# Side-chain changes in a nanobody against an antibiotic biosynthesis monooxygenase

The target is an antibiotic biosynthesis monooxygenase from Micromonosporaceae.

Target sequence: MAFIQIIEYQTDQPDAVQALADQMRSESEASGTAPRFTTLVRGKDRDKANSYVTIVEFPTYADAEASNDDPQVQAFAAAMQNLATAPPRFLNLDVIDRYPA

Starting nanobody, numbered sequentially along the chain: QVQLVESGGGSVQAGGSLRLSCAASGQLSSYAAVGWFRQAPGKEREGVAALIPNYDVAYYADSVKGRFTVSLDNAKNTVYLQMNSLKPEDTALYYCAAREPGGSYRPGFEDFDYWGQGTQVTVSA

Predicted complex (target, then binder):
């Protein structure tokens, strides 16, 4: 069963967060290692100032759990402690329907 | 613990440039953030620019964005602040600082642990 995590965070430094995300993507591509997630989307909340959302989909919940132990994911989370103004909020969703399939 | 020694301060006319250096006794790459602060006479110390080692990711106070650049040379264990288009309001004592890894969220320029003695920058009108 596919799993979606929604990560809401706030930052006064959105360009630095983008650079961090870009660097992580570049390192993953250079290593040739496929990401555990199937989709990752980042957006800016239109209704809340300085508020951003990452939506990430994994093939299974087990894949999401495994990614939490990846050193690069842990390093990204540690770097975000310098950039986010508060701990992120998480929504953890089992996918129950998808359209289009 | 790290010892930090700043250099490169001096006097310059408005519109000029200076580069500050901060030599460290320990590996800066092991710290959560490394950066620069300043304190003008009669004002509180404020963050200027910082970077996250190993990610080559920097962030800046709004007042210096586009004019100042922070960078790290890991081989020399030295952090730099390139200051361009200097203004009289940039006049201050500039400090190098480093933050220990770990702990709860400490955004931007809060809770830096190690500090240098500072280097003076004076910008004449």
């Amino acid at each position: 069963m596919a799993f979606i995590q929604i990560i809401e965070y706030q930052t006064d430094q959105p360009d630095a967060v983008q650079a961090l995300a870009d660097q992580m993507r570049s390192e993953s591509e250079a290593s040739g290692t496929a990401p555990r997630f199937t989709t990752l989307v980042r957006g800016k909340d239109r209704d809340k100032a300085n508020s951003y959302v990452t939506i990430v989909e994994f093939p299974t919940y087990a894949d999401a759990e495994a990614s939490n132990d990846d050193p690069q994911v842990q390093a990204f989370a540690a770097a975000m402690q310098n950039l986010a103004t508060a701990p992120p909020r998480f929504l953890n969703l089992d996918v129950i329907d998808r359209y289009p399939a | 613990q790290v010892q930090l020694v700043e250099s490169g301060g001096g006097s310059v006319q408005a519109g000029g440039s200076l580069r500050l250096s901060c030599a460290a006794s320990g590996q800066l790459s092991s710290y959560a953030a490394v950066g620069w602060f300043r304190q003008a006479p009669g004002k509180e110390r404020e963050g200027v620019a910082a970077l996250i080692p190993n990610y080559d990711v920097a962030y800046y106070a709004d007042s210096v964005k586009g004019r100042f650049t922070v960078s790290l040379d890991n081989a020399k264990n030295t952090v730099y602040l390139q200051m361009n288009s200097l203004k009289p309001e940039d006049t201050a004592l500039y400090y190098c600082a480093a933050r220990e890894p770990g702990g709860s969220y400490r955004p931007g320029f809060e809770d830096f642990d190690y500090w240098g003695q500072g280097t003076q920058v004076t910008v004449s009108a």

All structures and binding outcomes here are computed predictions, not measurements.

1. With the binder's tyrosine 105 changed to histidine, binding is expected to decrease relative to the starting design. The change puts a smaller, more polar ring in CDR3. Neither design settles into a reliable placement on the target, so contacts cannot explain the difference. Tyr105 stays.

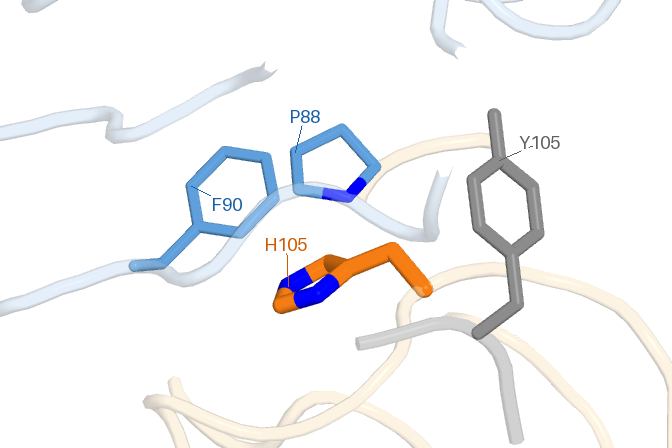
Tyrosine 105 to histidine near Pro88 and Phe90, with the old binder overlaid on the new pose (old side chain gray, new orange, target residues blue). These views use one predicted model apiece and draw its polar contacts as dashes; the text counts only contacts that most of the models share.

2. Asparagine 54 to arginine in CDR2 gives what is likely a far better binder than the start. A well-defined complex now appears, in which Arg54 forms a salt bridge with the target's Glu27 and rests against Ala75. Its length and positive charge probably let it link these two helical stretches of the target. This becomes the best design so far.

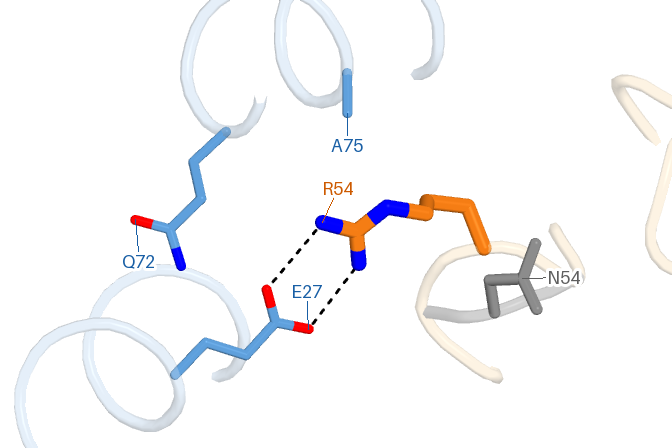
Asparagine 54 to arginine, with the target's Glu27, Gln72 and Ala75.

3. With tyrosine 59 changed to tryptophan and tyrosine 105 to alanine, predicted recognition is far poorer than in the best design so far. Tyr59, in CDR2, lies against the target's Gln13 and Leu83, while Tyr105 covers Met80, Gln81, Ala84, Ala86, Pro87 and Pro88. The variant has no dependable placement. Tryptophan may crowd the first site and alanine leave the second bare, but the effects cannot be separated.

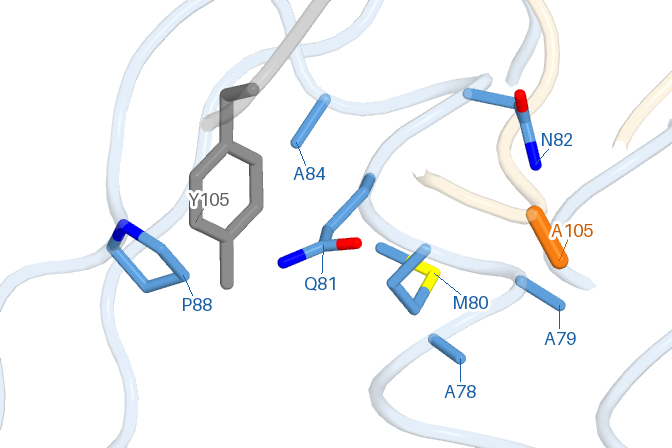
Tyrosine 105 to alanine, overlaid on the earlier pose near the target's Met80, Gln81, Ala84 and Pro88.

4. Changing alanine 32 to aspartate and arginine 99 to lysine is, in short, predicted to be much worse. Both original residues hydrogen-bond to the target's Asn82, Ala32 through its CDR1 backbone and Arg99 from CDR3. The variant loses the defined complex. Aspartate may bring an awkward charge to this site, or lysine may lack arginine's reach and bonding geometry.

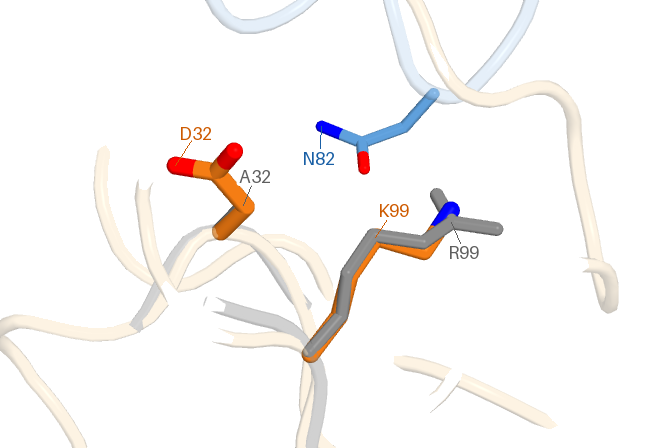
Alanine 32 to aspartate and arginine 99 to lysine, overlaid on the earlier pose beside the target's Asn82.

5. With proline 101 changed to arginine and glycine 102 to serine, the binder is expected to prove far inferior. In the best design so far, Pro101 makes no lasting contact and Gly102 only grazes the target's Gln81. Such sparse contacts do not explain why the variant finds no reliable placement, although an altered CDR3 shape could.

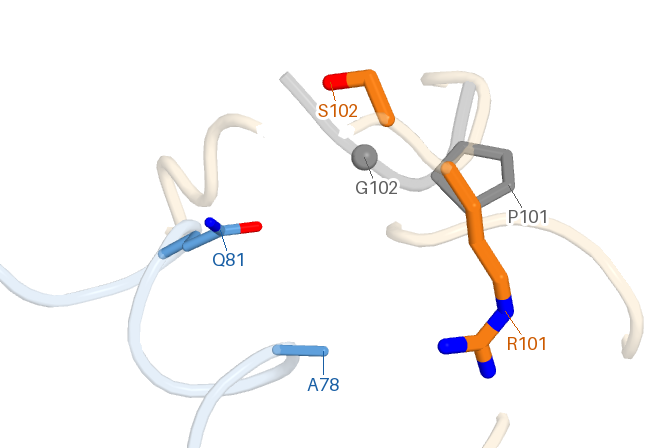
Proline 101 to arginine and glycine 102 to serine, overlaid on the earlier pose near the target's Ala78 and Gln81.

6. Once arginine 99 becomes lysine and tyrosine 105 becomes phenylalanine, binding is expected to fall sharply. Both changes look conservative, yet no clear complex forms. Lysine keeps the charge but may miss the hydrogen bond to the target's Asn82, and phenylalanine keeps the ring but loses the hydroxyl. Lys99 also appears in design 4, which casts suspicion on it without isolating it.

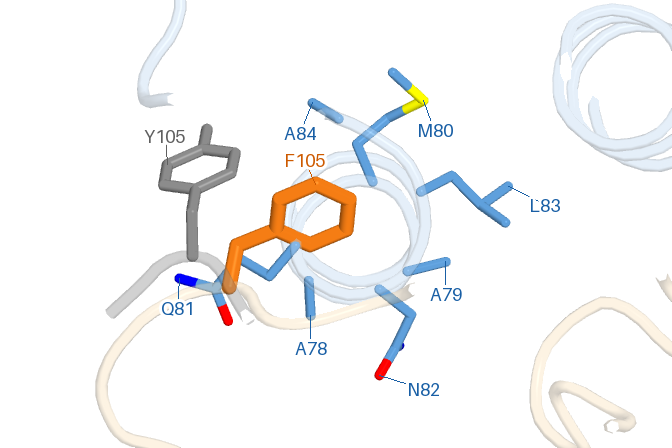
Tyrosine 105 to phenylalanine, overlaid on the earlier pose near the target's Met80, Gln81 and Ala84.

7. Glycine 103 to tyrosine likely makes a poorer binder than the best design so far. The backbone of Gly103 hydrogen-bonds to the target's Gln81, whereas Tyr103 only brushes that residue. The ring gains no packing in return, and it may restrict a CDR3 turn that glycine adopts easily.

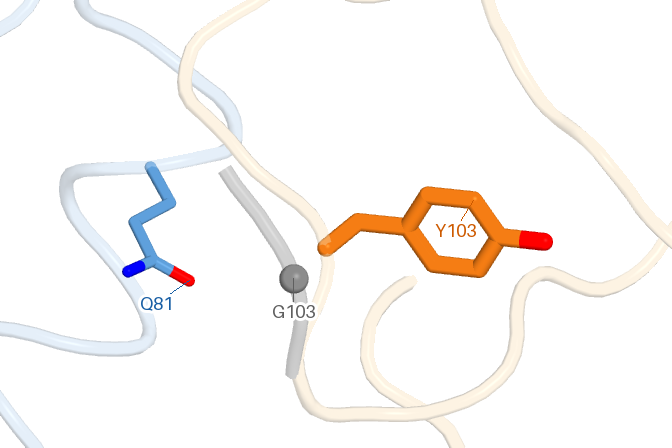
Glycine 103 to tyrosine, beside the target's Gln81.

8. In the tyrosine 55 to asparagine variant, modelled recognition is much poorer. Tyr55, in CDR2, nestles between target helices, with Leu20, Gln23 and Met24 on one side and Ala75, Phe76 and Ala79 on the other. It also hydrogen-bonds to the backbone of Gln72 and Phe76. Asparagine is probably too short and polar to fill this largely hydrophobic groove, and the placement becomes uncertain.

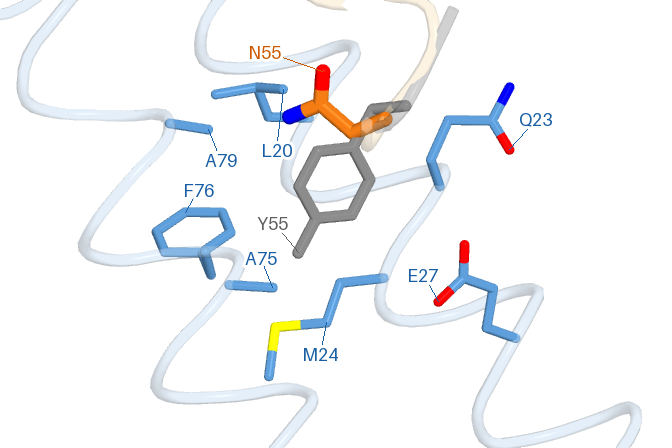
Tyrosine 55 to asparagine, overlaid on the earlier pose among the target's Leu20, Met24, Phe76 and Ala79.

9. For tyrosine 105 to glutamate, the predicted verdict is much worse. Tyr105 spreads over the end of a target helix and the alanine- and proline-rich loop that follows. Glutamate offers that surface no ring and brings a charge with no obvious partner, which may be why no convincing complex remains.

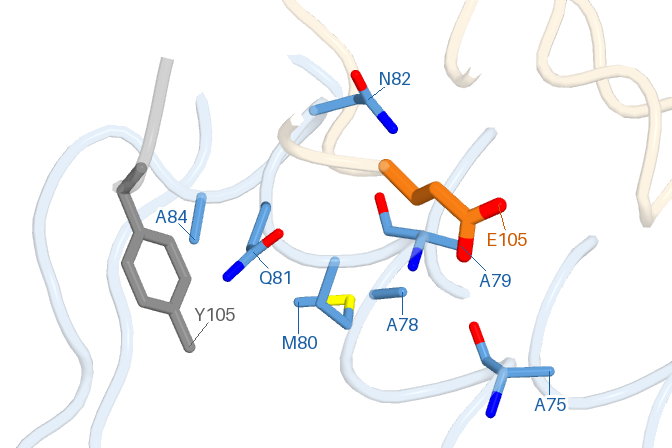
Tyrosine 105 to glutamate, overlaid on the earlier pose near the target's Met80, Gln81 and Ala84.

10. With tyrosine 105 changed to glycine, the binder is expected to be markedly inferior. Nothing is left to cover the target's Ala84, Ala86, Pro87 and Pro88, and the placement is again unreliable. Since glycine adds no charge, the loss suggests that the ring's packing matters in itself, though a looser CDR3 may contribute.

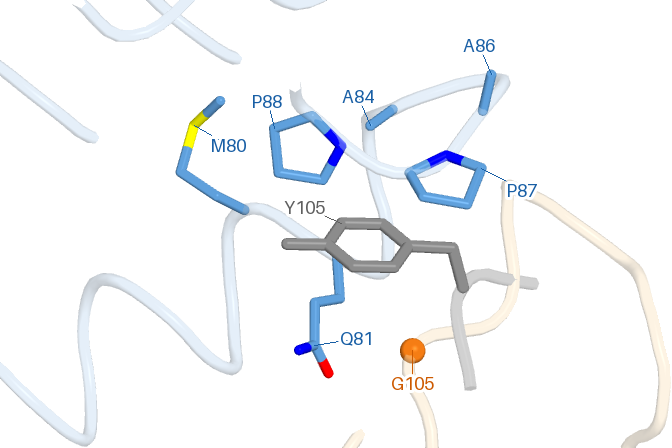
Tyrosine 105 to glycine, with the target's Met80, Gln81, Ala84 and Ala86 to Pro88.

11. When proline 101 becomes phenylalanine and glycine 102 becomes serine, binding is expected to increase over the best design so far. Phe101 settles against the target's Ala78, where proline had no lasting contact, while Ser102 gives up glycine's faint touch on Gln81. Design 5 also carries Ser102, so phenylalanine appears to suit this small nonpolar patch much better than arginine. Serine's own contribution is unknown. Both changes are carried forward in the new best design so far.

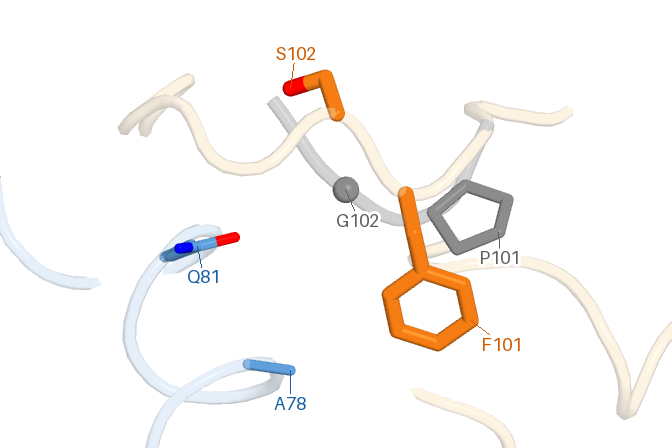
Proline 101 to phenylalanine and glycine 102 to serine, with the target's Ala78 and Gln81.

12. Valine 57 to tryptophan, together with arginine 106 to serine, likely yields a far poorer binder. Val57, in CDR2, fits against the target's helical Ala16, Ala19 and Leu20, where tryptophan may be too bulky. Arg106 bonds backbone to backbone with the target's Gln81, which serine could in principle also do. The defined complex disappears, and either change may be responsible.

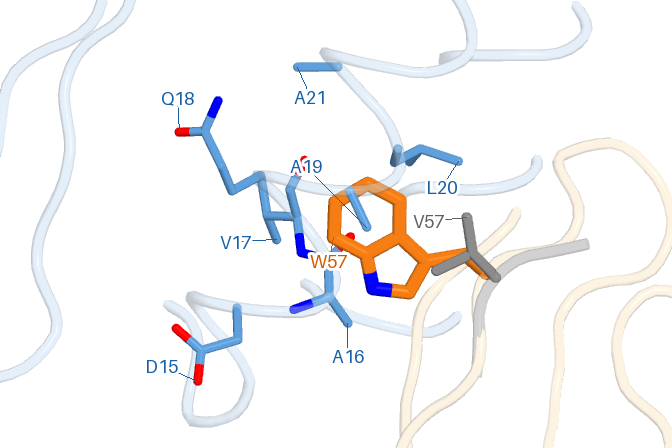
Valine 57 to tryptophan, overlaid on the earlier pose near the target's Ala16, Ala19 and Leu20.

13. With arginine 54 returned to asparagine, predicted recognition is far poorer than in the best design so far. Asn54 only grazes the target's Glu27, losing both the salt bridge and the packing on Ala75. Its neighbor Tyr55 also loses contact with the target's Met24 and Phe76. Arg54 therefore seems to help seat Tyr55 in its groove, and it stays.

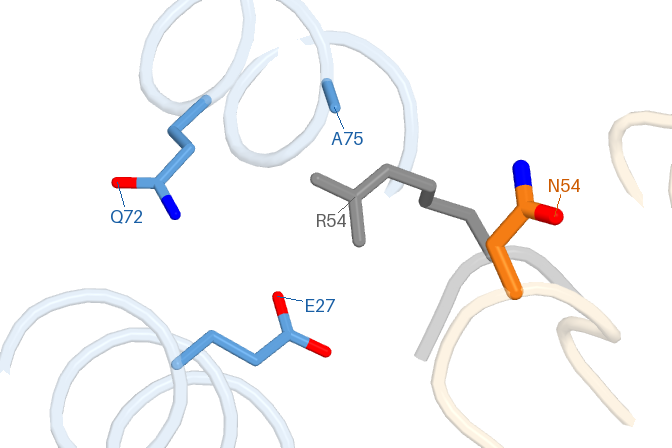
Arginine 54 to asparagine, with the target's Glu27, Gln72 and Ala75.

14. Glycine 103 to threonine is, in a word, predicted to be worse. In the best design so far, Gly103 now only brushes the target's Gln81, and Thr103 does the same, so contacts do not explain the decline. Since tyrosine also fares worse here, the loop may need glycine's backbone freedom.

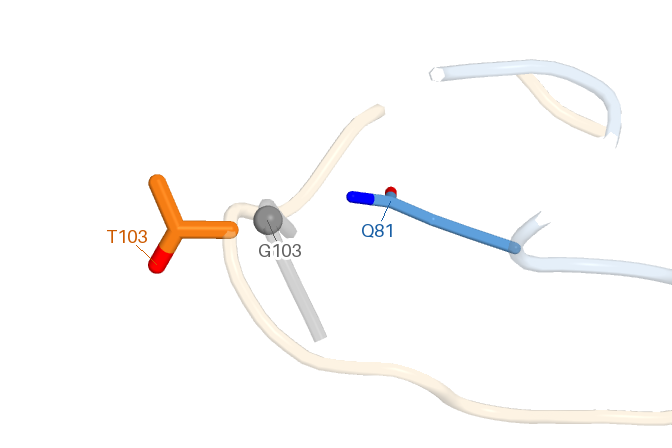
Glycine 103 to threonine, beside the target's Gln81.

15. With isoleucine 52 changed to threonine and tyrosine 59 to phenylalanine, the binder is expected to prove greatly inferior. These CDR2 residues both lean on the target's Leu83, with Ile52 also touching Asn82 and Tyr59 touching Gln13. The variant cannot be placed reliably. Threonine offers less hydrophobic surface and phenylalanine lacks a hydroxyl, and either loss could matter.

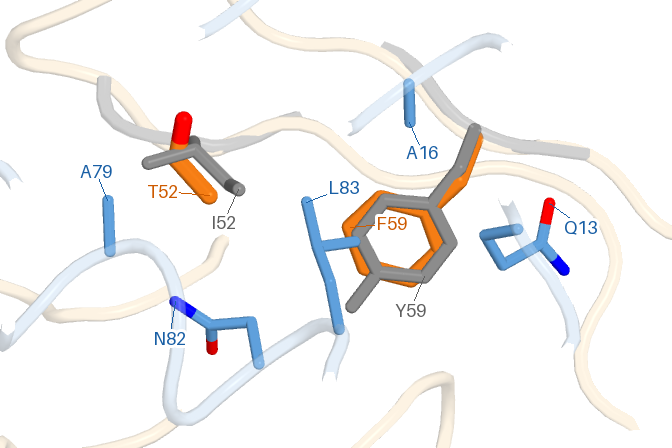
Isoleucine 52 to threonine and tyrosine 59 to phenylalanine, overlaid on the earlier pose near the target's Gln13, Asn82 and Leu83.

16. Once arginine 99 becomes glutamine and tyrosine 105 becomes methionine, binding is expected to drop steeply. The binder shifts on the target: Gln99 loses the hydrogen bond to Asn82, and Met105 leaves the proline-rich loop for Leu91. The binder's Ala32 and Ile52 also let go of Asn82, and Tyr55 loses Met24. These changes, alone or together, thus seem to unsettle all three CDRs.

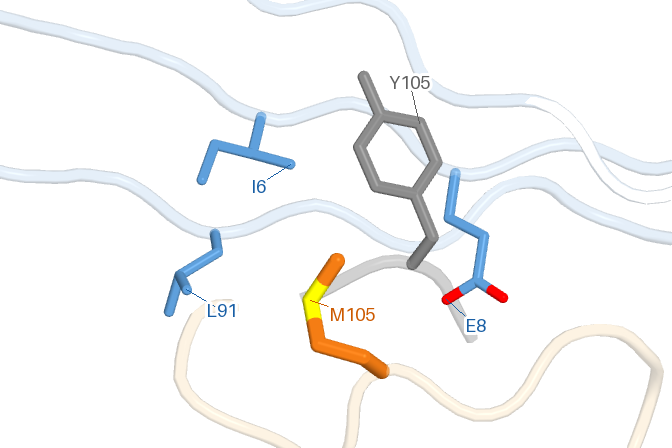
Tyrosine 105 to methionine near the target's Ile6, Glu8 and Leu91, with the old binder overlaid on the new pose.

17. Tyrosine 105 to aspartate likely gives a much poorer binder than the best design so far. The short, charged side chain abandons the target's Ala84 and Ala86 to Pro88 and only skims Gln81. The binder's Tyr59 gains contact with Asn82, but Ala32 loses its hydrogen bond there, Arg54 leaves Ala75, and Phe101 leaves Ala78. The ring at 105 apparently steadies contacts well beyond its own.

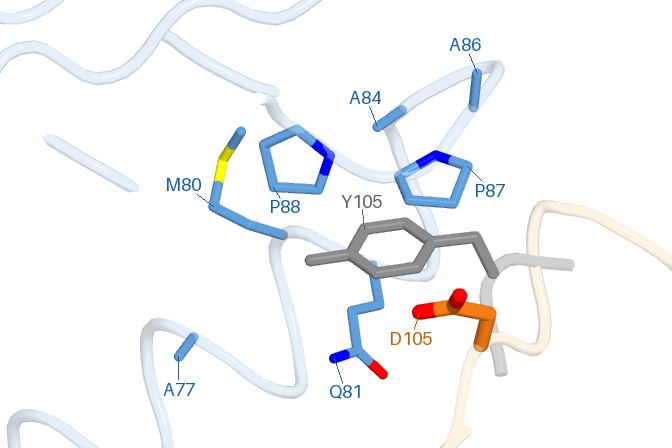
Tyrosine 105 to aspartate, with the target's Met80, Gln81, Ala84 and Ala86 to Pro88.

The best design overall is design 11, which carries Arg54, Phe101 and Ser102 and is predicted to bind far better than the start.

Final sequence: QVQLVESGGGSVQAGGSLRLSCAASGQLSSYAAVGWFRQAPGKEREGVAALIPRYDVAYYADSVKGRFTVSLDNAKNTVYLQMNSLKPEDTALYYCAAREFSGSYRPGFEDFDYWGQGTQVTVSA

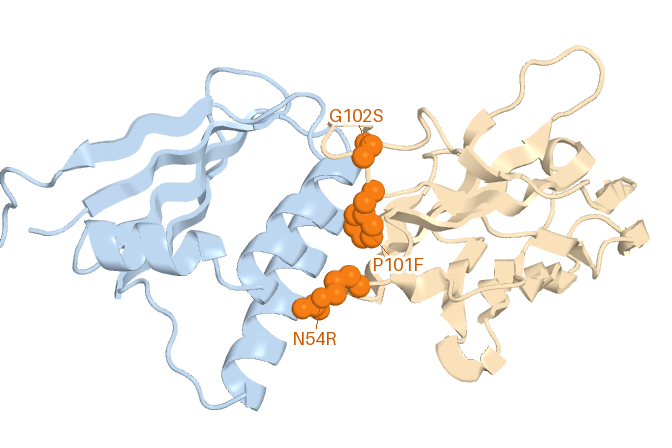
The final complex, with the target pale blue, the binder pale orange and the side chains that differ from the start as orange spheres.

Against this target, the predictions favor two tyrosine anchors and a salt bridge. The binder's Tyr55 fills the groove between helices, Tyr105 covers the proline-rich loop, and the long, positive Arg54 reaches the target's Glu27. Around them, the favored design places an aromatic ring at 101 against Ala78, compact hydrophobic side chains at 52 and 57 against Leu83 and Leu20 respectively, and Tyr59 against Gln13 and Leu83. The evidence for these supporting positions comes only from paired changes.

The polar center is the target's Gln81 and Asn82. Asn82 hydrogen-bonds with the binder's Arg99 and the backbones of Ala32 and Gly108, while Gln81 pairs with the backbone of Arg106, and the adjacent Pro107 rests on the target's Thr85. The predictions favor preserving this arrangement and keeping glycine at 103. They disfavor asparagine at 54 or 55, acidic residues or glycine at 105, and arginine at 101, and even conservative-looking pairs of changes at the contact positions fare poorly.